Biochemist: The target is the Crp-type helix-turn-helix domain of the Escherichia coli fumarate and nitrate reduction regulatory protein.

Target sequence: KNAEERLAAFIYNLSRRFAQRGFSPREFRLTMTRGDIGNYLGLTVETISRLLGRFQKSGMLAVKGKYITIENND

Starting minibinder: SPANEVNKLFNKIIDALEEGDEEKAEKYAKKLAKVIKENPEIDEQHVMAGIFAAGQRIKERFPDDPEEYAERMAKVLSKFLDIDESDIYEILSQ

Predicted structure:
């Protein structure tokens, strides 16, 4: 997996876990800093910020502070 | 930092499994559970991120049979983390 694929898979995994617990799979709060995410995924803060921006521009998700909203209806 | 320690412990468990040392793997998984319990900032998302990252490392290290190592890792972790073995395996297999 390249950097984009790792971050996307991670976000998707979070979404699925929220759905499994009866919570919204479409809007959830990240509790980790960009630094924490980078520590686990092997990505820099700059890379994560750039990829999240790309996901937002493509309409895949919206980011507001620590909240992520999945724009995918599947 | 606690997040860094969590990541290191996941790696140590993988190392122990590669060595065939199940006792060492359980020792590190028990220590991992203690670190999580003692550090409130290490929440479910942190743990899930660590499991996900461990799964990526398993696929890199064991390209011929990553499923075996993922199964063994999930079994060890489920003994000490309050997460079902099947849920852990699913994350590792992403």
């Amino acid at each position: 997996k390249n950097a984009e694929e790792r971050l996307a898979a991670f976000i998707y995994n979070l979404s699925r876990r929220f759905a499994q617990r009866g919570f919204s799979p479409r809007e959830f709060r990240l509790t980790m800093t960009r630094g924490d995410i980078g520590n686990y995924l092997g990505l820099t803060v700059e890379t994560i910020s750039r990829l999240l921006g790309r996901f937002q521009k493509s309409g895949m998700l919206a980011v507001k502070g620590k909240y992520i909203t999945i724009e995918n209806n599947d | 930092s606690p997040a860094n320690e969590v990541n290191k412990l996941f790696n140590k468990i993988i190392d122990a499994l590669e060595e065939g040392d199940e006792e060492k793997a359980e020792k590190y998984a028990k220590k991992l559970a203690k670190v999580i319990k003692e550090n409130p900032e290490i929440d479910e998302q942190h743990v899930m991120a660590g499991i996900f990252a461990a799964g990526q490392r398993i696929k890199e290290r064991f390209p011929d049979d990553p499923e075996e190592y993922a199964e063994r890792m999930a079994k060890v972790l489920s003994k000490f983390l309050d997460i079902d073995e099947s849920d852990i395996y699913e994350i590792l297999s992403q």

Structural biologist: Every structure and outcome here is a computed prediction, with nothing measured in a lab.

Biochemist: What happens with alanine 3 to leucine and valine 6 to leucine, in the binder's first helix?

Structural biologist: That mutant ranks worse. Leu6 still rests against target Tyr40, but Leu3 only grazes it and loses alanine's backbone hydrogen bond to target Asn39. Binder His46 also loses its hydrogen bond to Tyr40. Either replacement could be responsible.

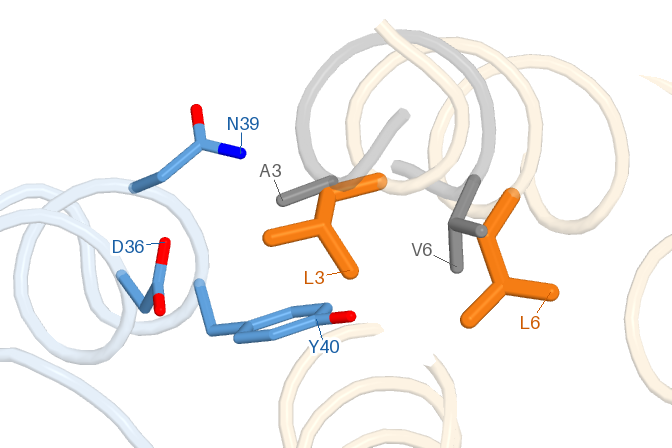
Alanine 3 to leucine and valine 6 to leucine, old side chains gray and new orange, with target Asp36, Asn39 and Tyr40 in blue. Here and below, any dashes link polar atoms that lie close in one sampled model; the description keeps to bonds found in a majority of the models.

Biochemist: And valine 6 to tryptophan alone?

Structural biologist: The ranking hardly moves. Tryptophan keeps the contact with target Tyr40 and adds a hydrogen bond to it, so the extra bulk seems tolerated but unrewarded. Valine stays.

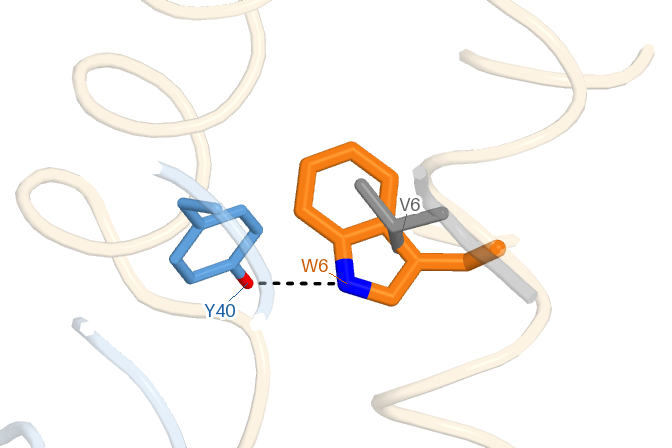
Valine 6 to tryptophan beside target Tyr40.

Biochemist: What about glutamine 45 to methionine, in helix 3?

Structural biologist: It is a predicted loss. Methionine still lies against target Leu14, Leu30 and Thr31, but gives up glutamine's hydrogen bonds to the Arg29 and Thr31 backbone and the Thr31 side chain. Added nonpolar contact apparently cannot compensate.

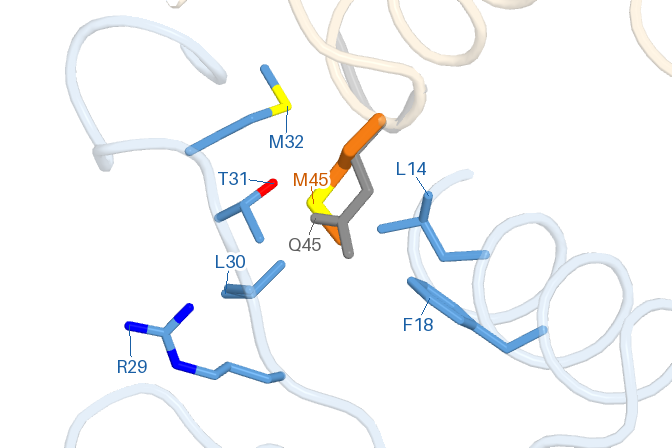
Glutamine 45 to methionine near target Leu14, Arg29, Leu30 and Thr31.

Biochemist: Methionine 48 to phenylalanine, a turn further along?

Structural biologist: This ranks better and becomes the best design so far. The ring keeps methionine's contacts with target Asn13, Leu14 and Arg17 and also reaches Phe10, probably filling this partly hydrophobic patch more fully.

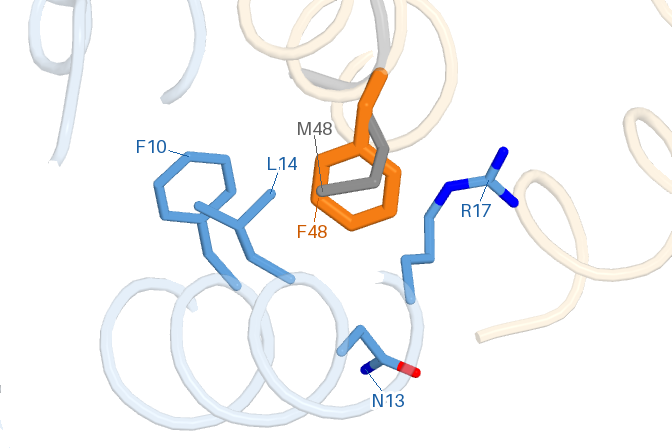
Methionine 48 to phenylalanine with target Phe10, Asn13, Leu14 and Arg17.

Biochemist: How about aspartate 43 to glutamate, in the loop before helix 3, with alanine 49 to leucine, within that helix?

Structural biologist: The predicted loss is large. Glu43 touches target Thr31 without aspartate's hydrogen bond. Ala49 sits against target Phe10, Met32 and Tyr40, and leucine extends to Ile37 and Leu41. Crowding or the missing bond could be to blame.

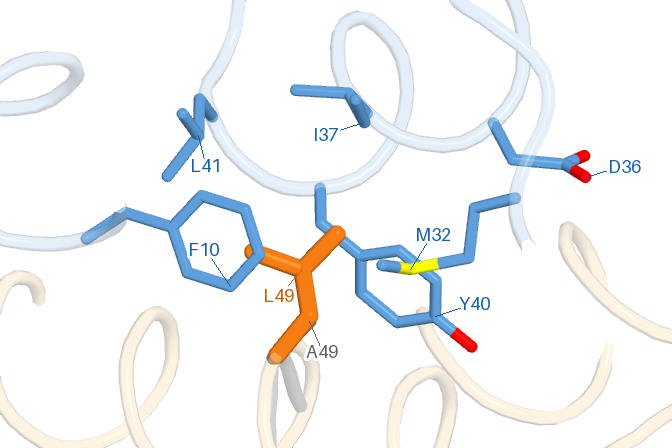
Alanine 49 to leucine among target Phe10, Met32, Ile37, Tyr40 and Leu41.

Biochemist: And alanine 49 to isoleucine, with isoleucine 91 to glutamate in helix 5?

Structural biologist: That makes a poorer predicted binder. Ile49 reaches the same residues as leucine, and Glu91 swaps packing against target Arg17 for salt bridges to Arg16 and Arg17. However, binder Phe48 loses target Phe10, Asn13 and Leu14, which may outweigh those additions.

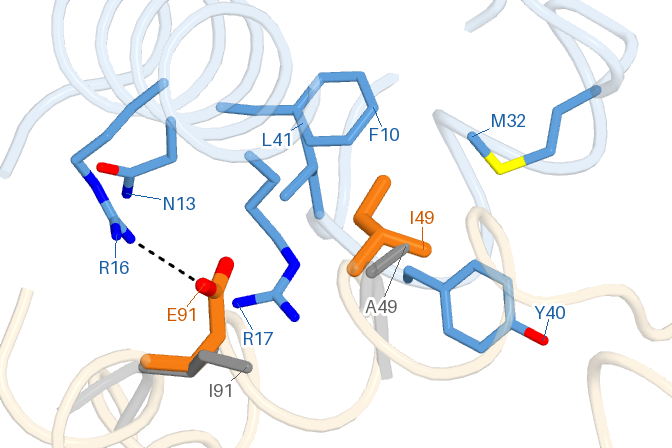
Alanine 49 to isoleucine and isoleucine 91 to glutamate, with target Phe10, Arg16, Arg17, Met32 and Tyr40.

Biochemist: What does alanine 53 to tyrosine do, in helix 3?

Structural biologist: It ranks far worse. Alanine touches target Tyr40; tyrosine also meets Leu41, while binder Ala3 loses its hydrogen bond to target Asn39. The large ring may prevent the helix from settling closely.

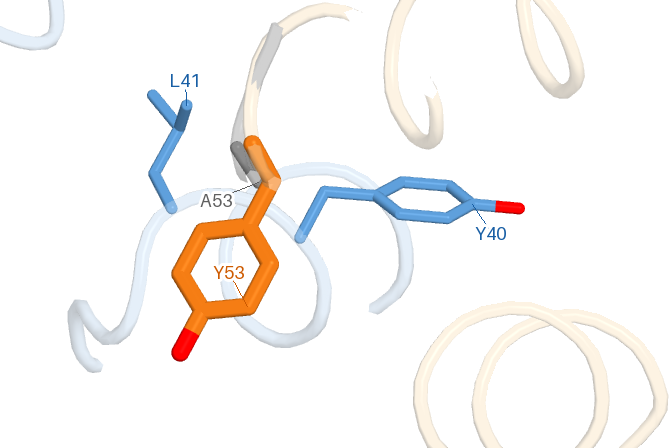
Alanine 53 to tyrosine beside target Tyr40 and Leu41.

Biochemist: Histidine 46 to aspartate, in the same helix?

Structural biologist: A large predicted loss follows. Histidine nestles against target Met32, Asp36 and Tyr40, hydrogen bonding to the tyrosine. The mutant cannot be placed reliably on the target, so repulsion from Asp36 is only a plausible explanation.

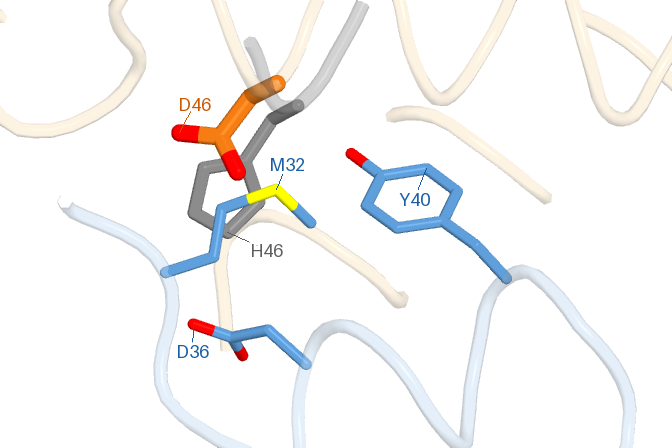
Histidine 46 to aspartate with target Met32, Asp36 and Tyr40.

Biochemist: What about isoleucine 91 to alanine?

Structural biologist: It ranks worse. The contact with target Arg17 disappears, and binder Phe48 again loses target Phe10, Asn13 and Leu14. Both mutants lacking Ile91 show this, suggesting that isoleucine helps position the ring.

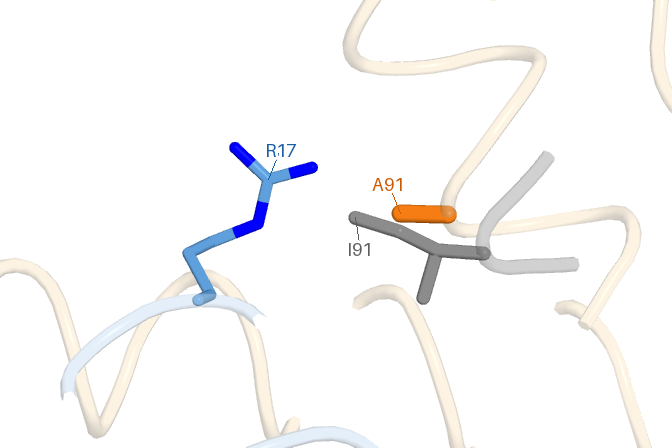
Isoleucine 91 to alanine near target Arg17.

Biochemist: And aspartate 64 to glycine with aspartate 84 to serine, both in binder loops?

Structural biologist: Together they bring a predicted gain, and both carry forward. Neither position contacts the target consistently, before or after, so direct contacts don't explain it, and neither replacement can take the credit alone.

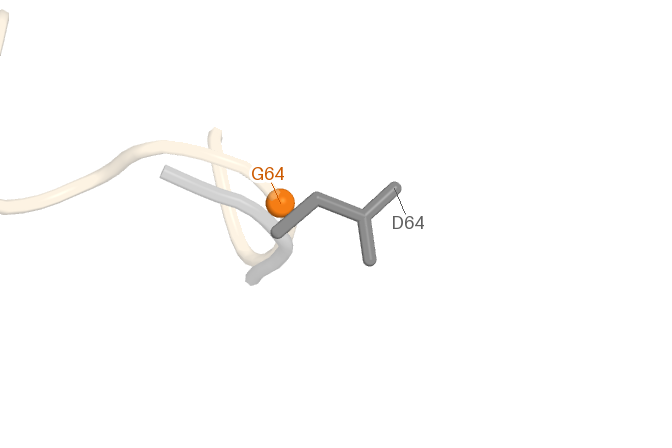
Aspartate 64 to glycine, with no target residue close enough to draw.

Biochemist: How does alanine 3 to leucine fare with glutamine 45 to aspartate?

Structural biologist: It is a much poorer predicted binder, with no dependable bound arrangement. Beforehand, Ala3 touches target Asp36 and Tyr40, and Gln45 hydrogen bonds to target Arg29 and Thr31. Aspartate, shorter and lacking an amide donor, may break that network, though leucine could contribute.

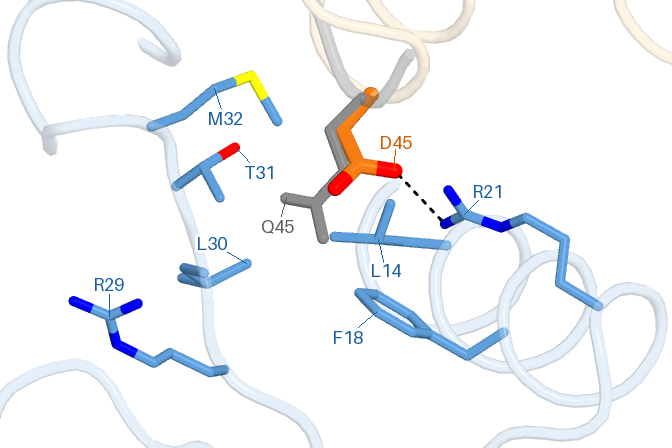
Glutamine 45 to aspartate near target Leu14, Phe18, Arg29 and Thr31.

Biochemist: Aspartate 43 to leucine with phenylalanine 48 to leucine?

Structural biologist: The pair ranks worse. Leu43 loses the hydrogen bond to target Thr31. In the best design so far, Phe48 spans target Phe10, Asn13, Leu14, Arg17 and Phe18, whereas Leu48 keeps only Leu14 and Arg17. Both changes could matter.

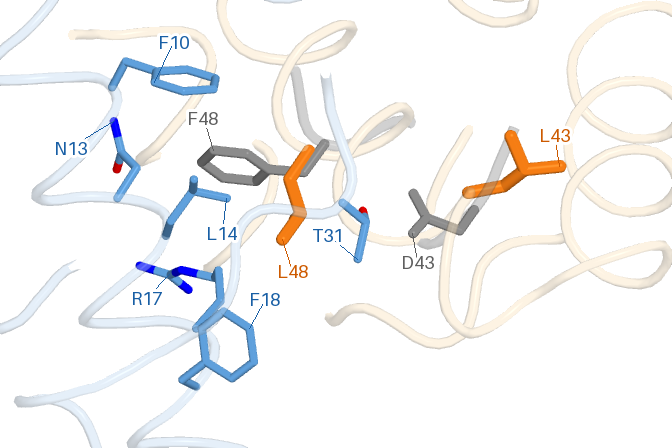
Phenylalanine 48 to leucine and aspartate 43 to leucine, with target Phe10, Leu14, Arg17, Phe18 and Thr31.

Biochemist: What if the only replacement is phenylalanine 48 to methionine?

Structural biologist: That reversal ranks far worse. Methionine keeps most of the ring's partners, but target Phe18 loses contact with it and with binder Glu44 and Gln45. The ring may help seat this whole stretch.

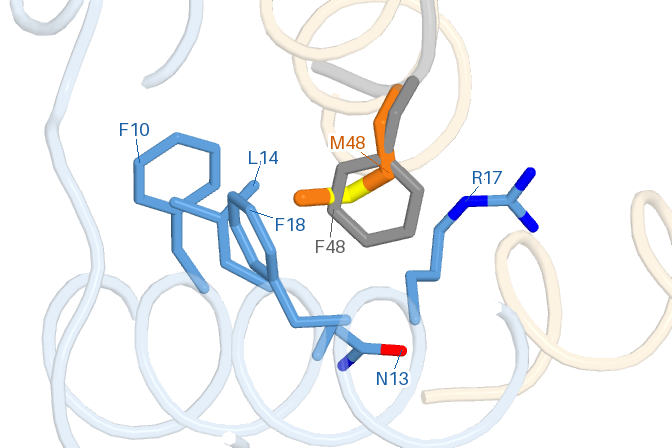
Phenylalanine 48 to methionine with target Phe10, Asn13, Leu14, Arg17 and Phe18.

Biochemist: And aspartate 43 to glutamine?

Structural biologist: It gives a predicted loss. Glutamine makes no lasting target contact. Like glutamate and leucine, it forfeits the hydrogen bond to target Thr31, suggesting that aspartate's short carboxylate suits the geometry.

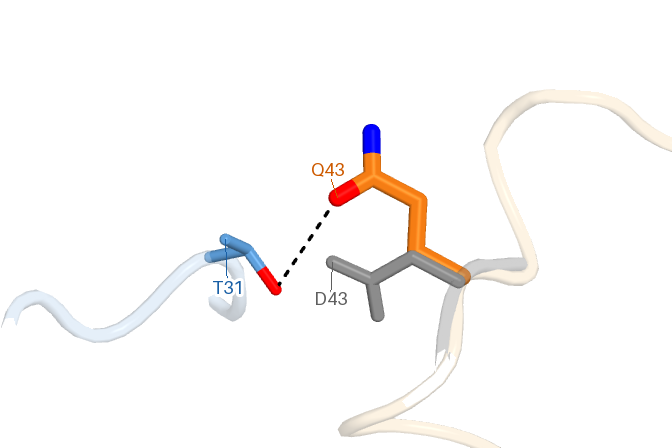
Aspartate 43 to glutamine near target Thr31.

Biochemist: What does alanine 53 to glycine do?

Structural biologist: It yields a better predicted binder, now the best design so far. Glycine only brushes target Tyr40, while binder Ala3 and Asn7 gain contacts with target Asn39, and binder Gln56 with target Arg6. Given tyrosine's result here, less bulk probably allows a closer fit.

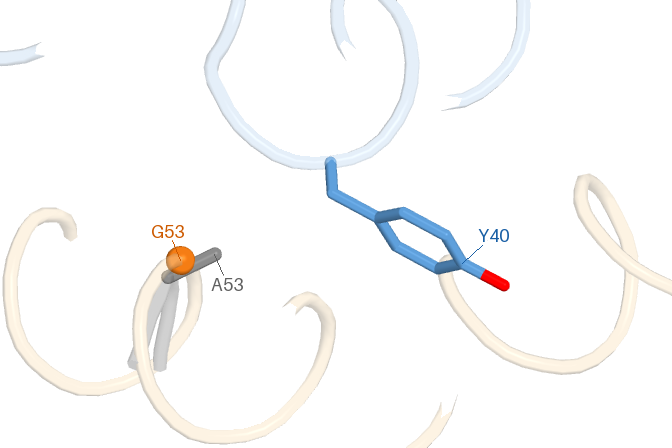
Alanine 53 to glycine beside target Tyr40.

Biochemist: Glutamate 60 to aspartate, further along helix 3?

Structural biologist: The prediction is essentially unchanged, so glutamate stays. Both form a salt bridge with target Arg6, which apparently accommodates either length.

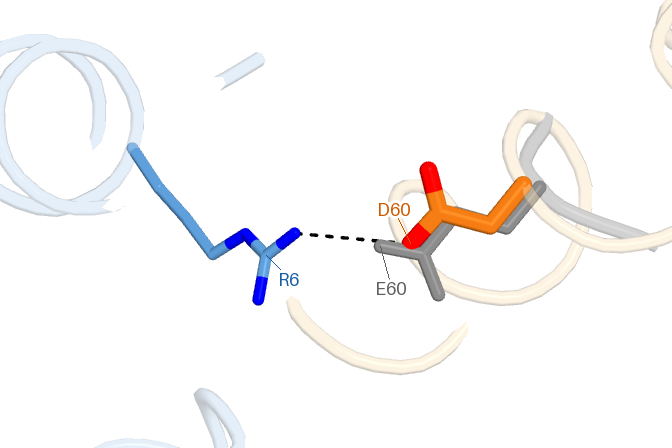
Glutamate 60 to aspartate beside target Arg6.

Biochemist: How about phenylalanine 48 to methionine with serine 84 to aspartate?

Structural biologist: This mutant ranks worse. Position 84 still has no regular target partner, while binder positions 44, 45 and 48 lose target Phe18. That echoes the methionine replacement alone, though Asp84 may contribute.

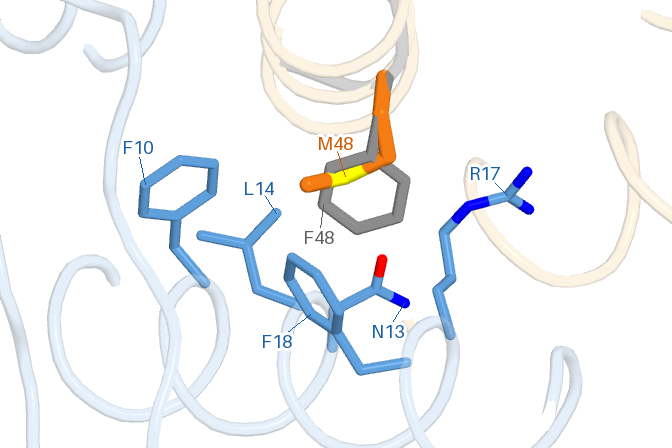
Phenylalanine 48 to methionine among target Phe10, Leu14, Arg17 and Phe18.

Biochemist: And phenylalanine 48 to arginine, with aspartate 87 to leucine in helix 5?

Structural biologist: The result is a large predicted loss. Arg48 hydrogen bonds to target Asn13, but sacrifices the ring's packing and puts positive charge beside target Arg17. Leu87 also drops aspartate's salt bridge to Arg17. Both plausibly hurt.

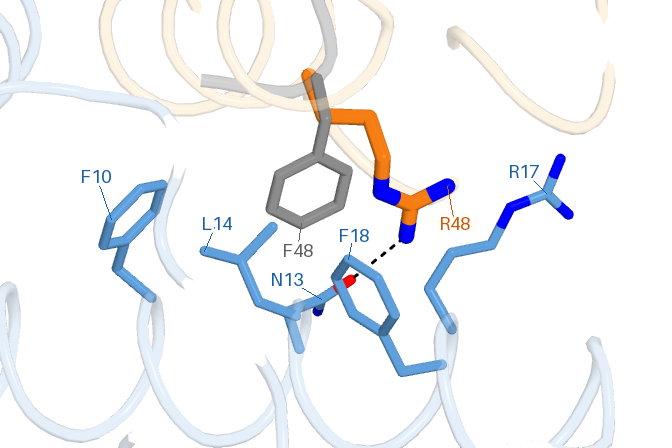
Phenylalanine 48 to arginine with target Phe10, Asn13, Leu14, Arg17 and Phe18.

Biochemist: Which design is best overall?

Structural biologist: The one combining methionine 48 to phenylalanine, alanine 53 to glycine, aspartate 64 to glycine and aspartate 84 to serine. It ranks far better than the start, with a confidently predicted interface.

Its sequence: SPANEVNKLFNKIIDALEEGDEEKAEKYAKKLAKVIKENPEIDEQHVFAGIFGAGQRIKERFPGDPEEYAERMAKVLSKFLDISESDIYEILSQ

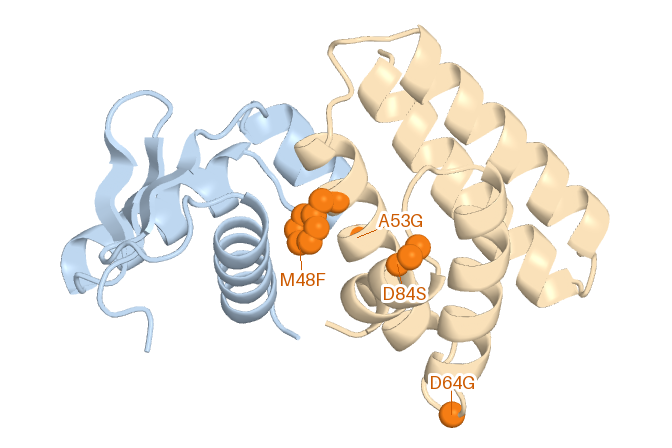
The final complex, target pale blue and binder pale orange, with side chains that differ from the start as orange spheres.

Biochemist: So what does this target want from a binder?

Structural biologist: The predictions favor an interface carried by binder helix 3. They prefer phenylalanine at 48, apparently supported by Ile91, against the target's Phe10, Leu14 and Phe18 patch. They favor hydrogen bonds from binder Asp43 and Gln45 to target Thr31, and from binder His46 to target Tyr40. Near that tyrosine, small residues do best: glycine at 53 and probably alanine at 49, although 49 changes only in paired replacements. Acidic binder residues at 60 and 87 complement target Arg6 and Arg17.

The predictions argue against bulk at 53, aspartate at 46, trading away the hydrogen bonds at 43 and 45, and probably positive charge at 48.